# Side-chain swaps in a minibinder against N-(5'-phosphoribosyl)anthranilate isomerase

The target was a bacterial N-(5'-phosphoribosyl)anthranilate isomerase.

Target sequence: MTQVKICGITNLNDAQVAVEAGADMIGLNFYPPSPRYVTLEQAKTIVEYLPPEVLAVGVFVNETAETMMHVADVSGVKKVQLHGDEAPSVCAALSLPVIKVFRFTEHVRPEMMADYTTVDAFFVEGFNEKLYGGSGTVADWQHVATLHDYGRIILAGGLTPDNVQQAIRVVQPYAVDVASGVEASPGHKDPQKVRAFVQRAKAAI

Starting binder sequence: RPTAKQRLQRYLADDELERLADAAVARVRARGPGLTRDQIGGIVAEVLLEADRASDSILIDLTQYVRERLA

A model of the two together, with the target as the first chain:
Amino acid sequence: MTQVKICGITNLNDAQVAVEAGADMIGLNFYPPSPRYVTLEQAKTIVEYLPPEVLAVGVFVNETAETMMHVADVSGVKKVQLHGDEAPSVCAALSLPVIKVFRFTEHVRPEMMADYTTVDAFFVEGFNEKLYGGSGTVADWQHVATLHDYGRIILAGGLTPDNVQQAIRVVQPYAVDVASGVEASPGHKDPQKVRAFVQRAKAAI
Amino acid sequence: RPTAKQRLQRYLADDELERLADAAVARVRARGPGLTRDQIGGIVAEVLLEADRASDSILIDLTQYVRERLA
């Protein structure tokens, strides 16, 4: 069964909606410029609420391993997601499971995933229409479906309740990630969209 | 390595990209010298929120592009 990650949780009410919908992971964003940013105090409150079967993932952008481990120690997050240009050595220095984000371009190629030997999973955004000249989302997903030999795949980028079942059928990922696709506004979830996303992702084969 | 502009072209047309960058650069300059990386990112986030473009991926890449233009 495909795992479901709801990213950009900023408050206890939205955490409660995600948990009750059946999310397997939630994302807490520690990148201060983000509209989805949470403080250490906010994150700790959310993490203390979570049942043991729901994992909190801390999202970071180009932070040191030392800072990330400090934030994880205080907040209680159990995985870290590195959304910047972090080198393999930064990933290797962390003592928690690492999700490394890849955003492919003509210059960021899939073969680079092979250098990240210590990560728990790869978070992969699909290509947009502009990069592929309008070939559509299915073609992006077919490309991502070729990457399983590198490790576990978390499929992300433009997922919504309306497209997540097709995305899962094409990619067969370890997990799906959603942030804006289930939001009422940046950093605030729409409860009906969260429930629909999780239900449809869990129903997919 | 792709430039910050090349990464942004995955999400934004060139005229929209440059319009957002110009707005952010103008706001940073109005605040004066010595802003930190995160303070510049906060200004970029404001511009993106006003444009209904509040993607974290766009925020990351546009912040880098704005910093390059200020350098």
């Amino acid at each position: 069964m495909t795992q479901v990650k709801i990213c950009g949780i900023t408050n206890l009410n939205d955490a409660q909606v995600a948990v009750e919908a059946g999310a397997d992971m939630i994302g807490l964003n520690f990148y201060p410029p983000s509209p989805r940013y949470v403080t250490l105090e906010q994150a700790k409150t959310i993490v203390e609420y979570l049942p043991p079967e729901v994992l909190a993932v801390g999202v970071f952008v180009n932070e040191t391993a030392e800072t990330m481990m400090h934030v994880a120690d205080v907040s209680g997050v159990k995985k870290v997601q590195l959304h910047g240009d972090e080198a393999p050595s930064v990933c290797a220095a962390l003592s928690l499971p690492v999700i490394k984000v890849f955003r492919f371009t003509e210059h960021v190629r899939p073969e680079m995933m092979a250098d990240y030997t210590t990560v728990d999973a790869f978070f992969v955004e699909g290509f947009n229409e502009k990069l592929y000249g309008g070939s559509g989302t299915v073609a992006d997903w077919q490309h991502v479906a070729t990457l399983h030999d590198y490790g576990r795949i978390i499929l992300a980028g433009g997922l919504t309740p309306d497209n997540v079942q097709q995305a899962i059928r094409v990619v067969q990922p370890y997990a799906v990630d959603v942030a804006s696709g289930v939001e009422a506004s940046p950093g605030h979830k729409d409860p009906q969209k969260v429930r629909a996303f999780v239900q449809r992702a869990k129903a997919a084969i | 390595r792709p430039t910050a502009k090349q990464r942004l072209q995955r999400y934004l047309a060139d005229d929209e990209l440059e319009r957002l960058a110009d707005a952010a650069v103008a706001r940073v300059r109005a605040r004066g010298p010595g802003l930190t990386r995160d303070q510049i990112g906060g200004i970029v986030a404001e511009v993106l929120l006003e444009a209904d473009r509040a993607s974290d991926s766009i925020l990351i890449d546009l912040t880098q592009y704005v910093r390059e233009r200020l350098a």

All structures and binding changes described here were predicted by computation, not observed in experiments.

## A54L+D56S

Binding with A54L+D56S was predicted to worsen sharply. In the starting binder, Asp56 on helix 4 formed a salt bridge with target Arg36 and hydrogen bonds to Asn29 and Ser34, whereas Ser56 only grazed target Asn29 and His83. In the preceding binder loop, Ala54 had a backbone hydrogen bond to target Arg36 and rested against Pro186; Leu54 met target Pro35 instead. Binder Ser57 also lost its bond to target Glu125. Dismantling this polar network probably caused the drop, though neither swap was isolated.

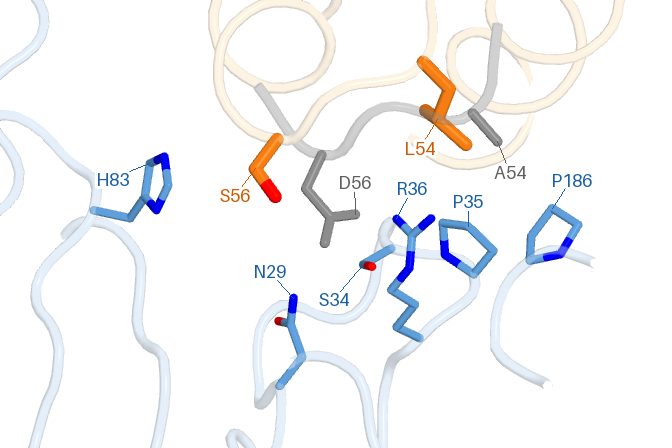
A54L+D56S near target Asn29, Ser34, Arg36 and Pro186, with old side chains in gray, new ones in orange and target residues in blue. The close-ups each come from a single predicted structure, whose polar contacts are dashed; the text follows the consensus of the predictions, so the two can differ.

## A54S

Predicted binding of the target improved after A54S. Binder Ser54 kept alanine's backbone bond to target Arg36 and its contact with Pro186, and added a side-chain hydrogen bond to Arg36. Serine apparently supplied a useful hydroxyl while remaining small enough to leave the loop in place. This variant replaced the starting design as the template for further swaps.

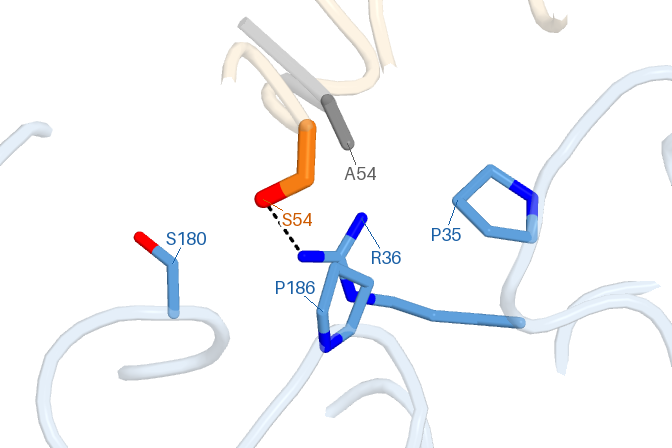
A54S beside target Pro35, Arg36, Ser180 and Pro186.

## Q6T+D61Y

The takeaway for Q6T+D61Y was that modelled binding deteriorated. On binder helix 1, position 6 shifted its contact from target His107 to Thr105. On helix 4, Tyr61 lay against target Arg103 but could not reproduce the salt bridge of Asp61. Binder Ser54 lost its side-chain bond to target Arg36 as well. These losses may have outweighed new hydrogen bonds from binder Tyr11 and Gln64 to target Arg103 and Asp85, respectively.

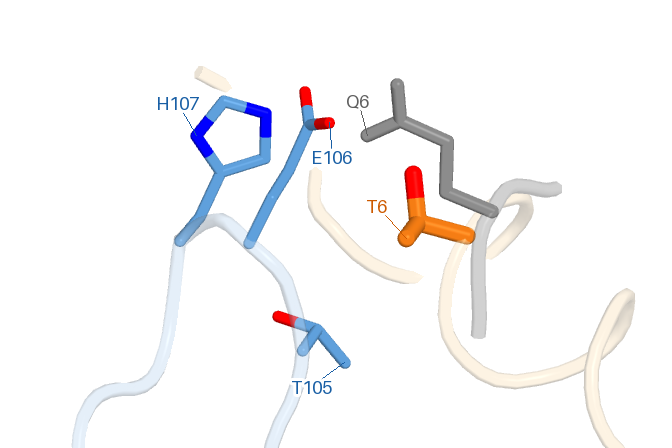
Q6T beside target Thr105, Glu106 and His107.

## D38Y+S54Y

Binding with D38Y+S54Y worsened in the prediction. On binder helix 3, Tyr38 kept aspartate's contact with target Pro32, reached Pro33 and hydrogen-bonded to Glu63. Binder Tyr54 engaged target Ser34 and Pro35 in place of Arg36 and Pro186, and binder Leu49 also came away from Pro186. A new salt bridge between binder Arg10 and target Glu125 did not rescue the variant. The large ring at position 54 may have been unable to sit where serine had.

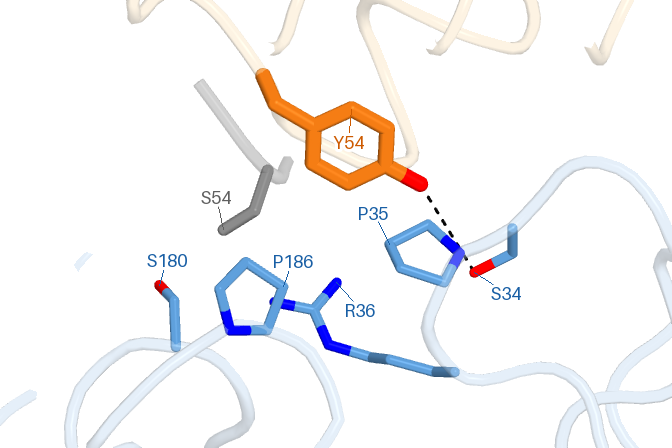
S54Y among target Ser34, Pro35, Arg36 and Pro186.

## D38L

Computed binding of the target deteriorated after D38L. Binder Leu38 touched target Pro32 and Pro33, where Asp38 had leaned on Pro32 alone. Leucine against proline rings would ordinarily seem a reasonable match, so the contacts did not explain the decline.

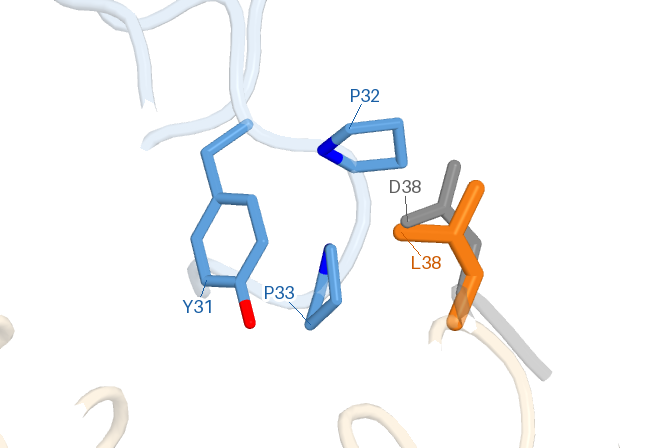
D38L next to target Tyr31, Pro32 and Pro33.

## L59P+I60L

For L59P+I60L, the takeaway was a large loss of predicted binding. In the template, Leu59 on helix 4 lay against target Tyr31, Pro33 and Ser34, while its neighbor Ile60 fitted against target Tyr31, Val61 and His83. The variant could not be placed reliably on the target, leaving its contacts unknown. Proline lacks a backbone amide hydrogen and may have distorted the helix, but the different branching of Leu60 could also have mattered.

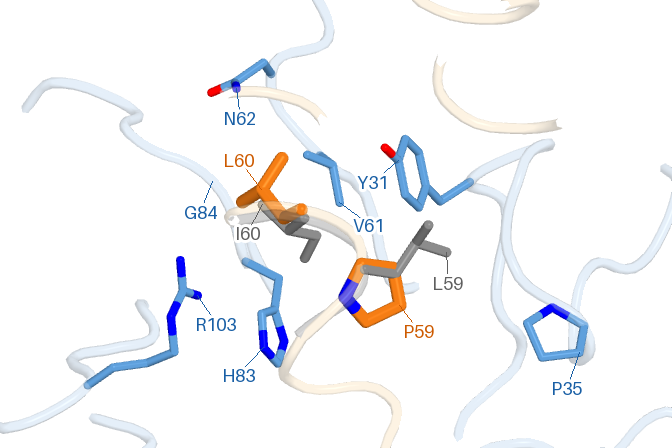
L59P+I60L laid onto the template's pose, near target Tyr31, Pro35, Val61 and His83.

## A45I+S54A

Binding with A45I+S54A was predicted to weaken. On binder helix 3, Ala45 had scarcely reached target Pro33, and the larger Ile45 settled against target Pro35. Restoring binder Ala54 removed the side-chain hydrogen bond to target Arg36, although binder Ser57 regained a backbone bond to target Arg103. Since A54S alone had helped, its reversal was the likely cause, and the effect of Ile45 itself remained unclear.

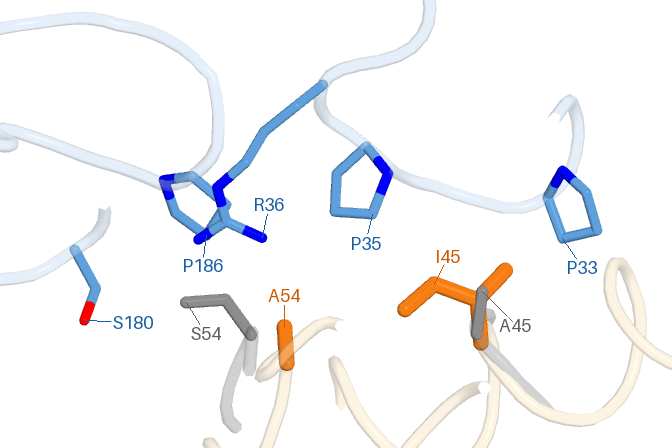
A45I+S54A with target Pro33, Pro35, Arg36 and Pro186.

## R10Y+Y11R

Modelled binding of the target improved after R10Y+Y11R. On binder helix 1, Arg10 had touched target Thr105 and hydrogen-bonded with Asn128 and the backbone of Phe104. Tyr10 spread across target Phe104, Thr105, Glu106, Gly126 and Phe127, bonding to Asp140 and the Phe127 backbone. Beside it, binder Arg11 turned tyrosine's hydrogen bond with target Glu125 into a salt bridge.

Broad aromatic packing and a complementary charge were both plausible contributors, but their effects were not separated. This variant became the template, carrying both swaps along with Ser54.

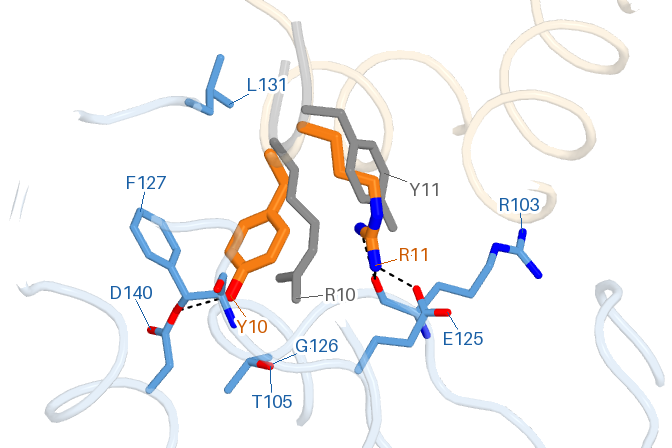
R10Y+Y11R among target Arg103, Thr105, Glu125, Phe127 and Asp140.

## S54T+I60Y

The takeaway for S54T+I60Y was weaker computed binding. Binder Thr54 retained the backbone bond to target Arg36 but, despite its hydroxyl, lost the side-chain bond. Binder Tyr60 preserved isoleucine's contacts and added a hydrogen bond to target Asn29, while binder Tyr10 slipped off target Phe127. Threonine's branch may have misdirected its hydroxyl, or the ring at position 60 may have fitted less well than isoleucine.

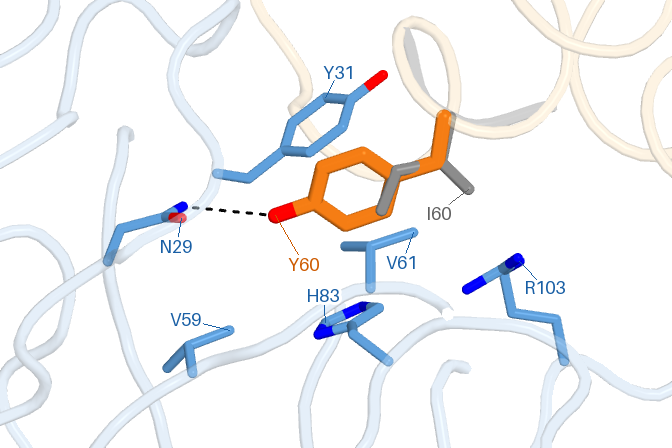
I60Y with target Asn29, Tyr31, Val61 and His83.

## S57D

Binding with S57D was predicted to hold. Ser57 on binder helix 4 had hydrogen-bonded to target His83 and Glu125. Asp57 kept the His83 bond and formed a salt bridge with target Arg103, but brought its negative charge close to Glu125. Elsewhere, binder Tyr10 shifted its contacts and Ser54 lost its side-chain bond to target Arg36. Gains and losses seemingly cancelled, and the template kept serine.

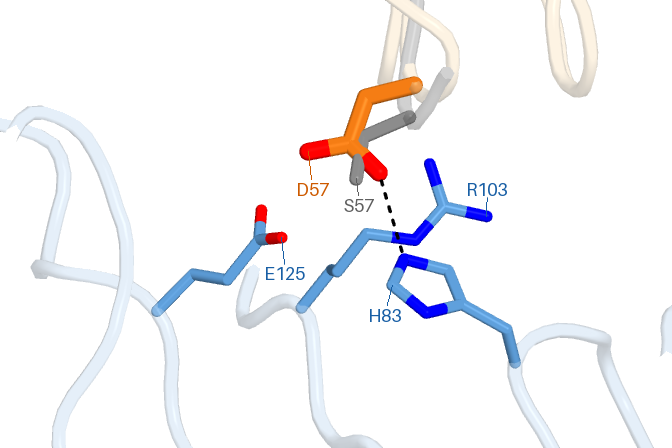
S57D beside target His83, Arg103 and Glu125.

## L59M

Predicted binding of the target deteriorated after L59M. Binder Met59 met target Tyr31, Pro33 and Ser34 just as leucine had, and the only contact lost was between binder Asp38 and target Pro32. The contacts offered little explanation, although methionine's more flexible chain may have been costlier to hold in place.

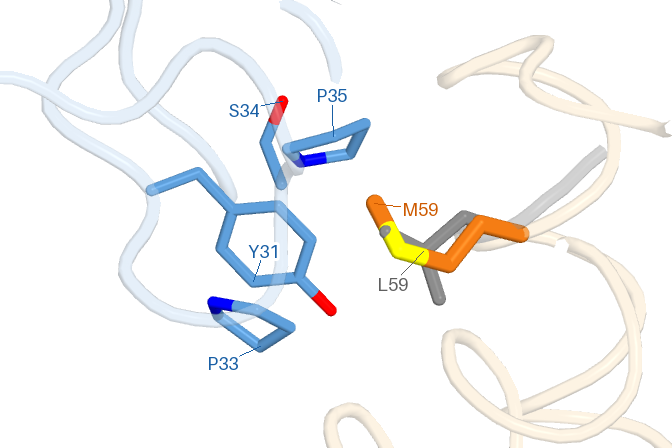
L59M against target Tyr31, Pro33, Ser34 and Pro35.

## L49D+S54Y

For L49D+S54Y, the takeaway was that modelled binding fell steeply. Asp49 on binder helix 3 kept leucine's contact with target Pro186 and formed a salt bridge with Arg36. Binder Tyr54 bonded to target Ser34 and lay against Pro35 and Arg36, giving up serine's hydrogen bonds to that arginine.

Meanwhile, binder Asp56 lost its bonds to those same partners, Ser34 and Arg36, and binder Arg11 lost its salt bridge with target Glu125. The new side chains appeared to compete with Asp56, making their bonds at the expense of the existing network.

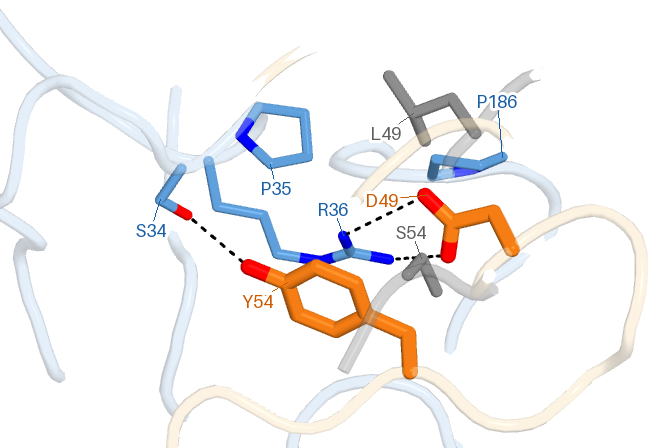
L49D+S54Y around target Ser34, Pro35, Arg36 and Pro186.

## S54F+T63F

Binding with S54F+T63F was computed to worsen greatly. Binder Phe54 rested on target Pro35, abandoning Arg36 and Pro186. On helix 4, binder Thr63 had only brushed target Tyr31, and Phe63 leaned on target Pro33, which binder Asp38 no longer reached. Binder Tyr10 also lost target Phe127. The result was consistent with bulk being unwelcome at position 54, though Phe63 may have shared the blame.

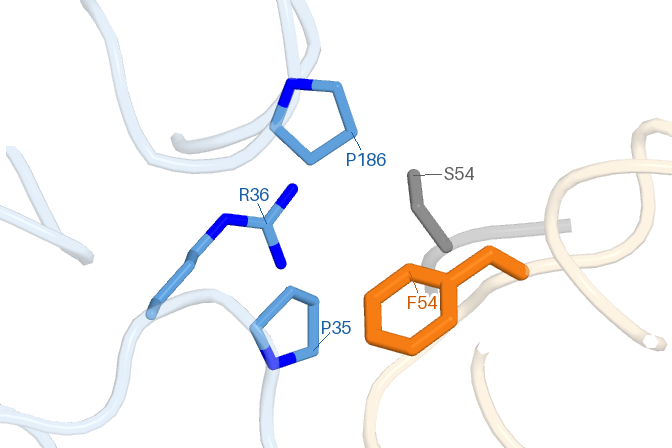
S54F near target Pro35, Arg36 and Pro186.

## R1M+P2A

Binding of the target was predicted to improve after R1M+P2A. At the binder's N-terminus, Arg1 had made only glancing contact with target Asp85, whereas Met1 nestled against target Met112. Binder Pro2 had rested on target His107, while Ala2 merely skimmed target Thr105, His107 and Val108. The nonpolar methionine pairing may have supplied the gain, perhaps helped by a more flexible backbone without proline. Both swaps entered the template.

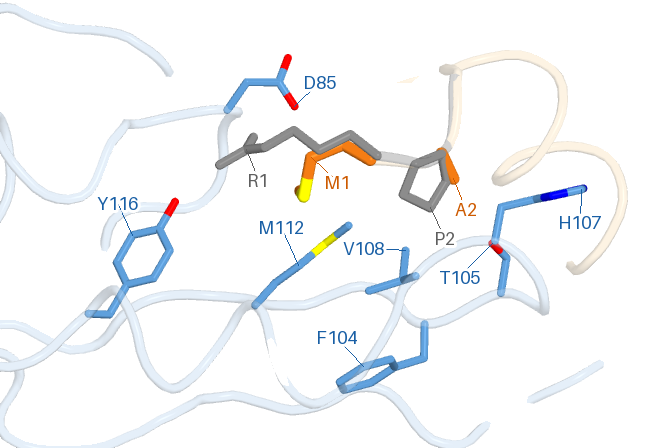
R1M+P2A with target Asp85, Thr105, His107, Val108 and Met112.

## Q6S

The takeaway for Q6S was that predicted binding held steady. The shorter binder Ser6 contacted target Thr105 instead of His107, as Thr6 had earlier. This apparently even trade hinted that D61Y had been the costlier part of Q6T+D61Y, although threonine was never tested alone. The template kept Gln6.

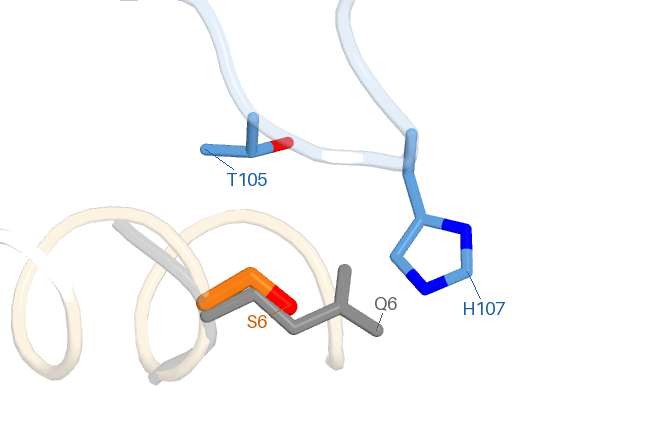
Q6S beside target Thr105 and His107.

## R1M+P2A+R10Y+Y11R+A54S

The best design overall combined these five swaps. It was predicted to bind far better than the starting design, and its interface was modelled with confidence.

Final binder sequence: MATAKQRLQYRLADDELERLADAAVARVRARGPGLTRDQIGGIVAEVLLEADRSSDSILIDLTQYVRERLA

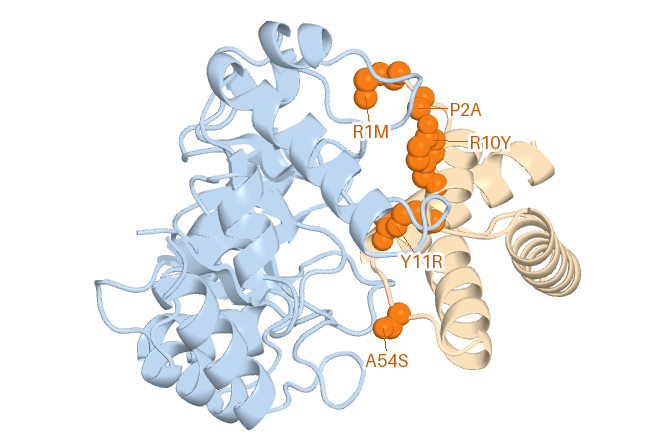
The whole final complex, with the target in pale blue, the binder in pale orange and the side chains that differ from the start as orange spheres.

## What the predictions favored

Around target Arg36, the predictions favored small polar binder residues: Ser54 to hydrogen-bond with it, and Asp56 to pair with its charge while reaching target Asn29 and Ser34. Nonpolar packing flanked this network, with binder Leu49 on target Pro186 and binder Leu59 and Ile60 on target Tyr31. Binder Ser57 bonded to target His83 and Glu125, and salt bridges joined binder Arg7, Arg11, Arg37 and Asp61 to target Asp85, Glu125, Glu63 and Arg103, respectively. Arg7 and Arg37 were never varied.

Toward the binder's N-terminus, the predictions preferred nonpolar Met1 with Ala2, and aromatic Tyr10 with positively charged Arg11, each tested only as a pair. The partners of Tyr10 varied between models, ending as target Thr105 and Glu106. The binder tolerated serine at position 6 and aspartate at 57 without gain.

The predictions disfavored D38L and L59M individually. Variants also fared worse when they placed anything larger than serine at binder position 54, removed the charge at 56 or 61, introduced an acid at 49 or proline at 59, or replaced Ile60, though each of those swaps came with another. New contacts generally failed to improve predicted binding when they displaced the existing bonds to target Arg36.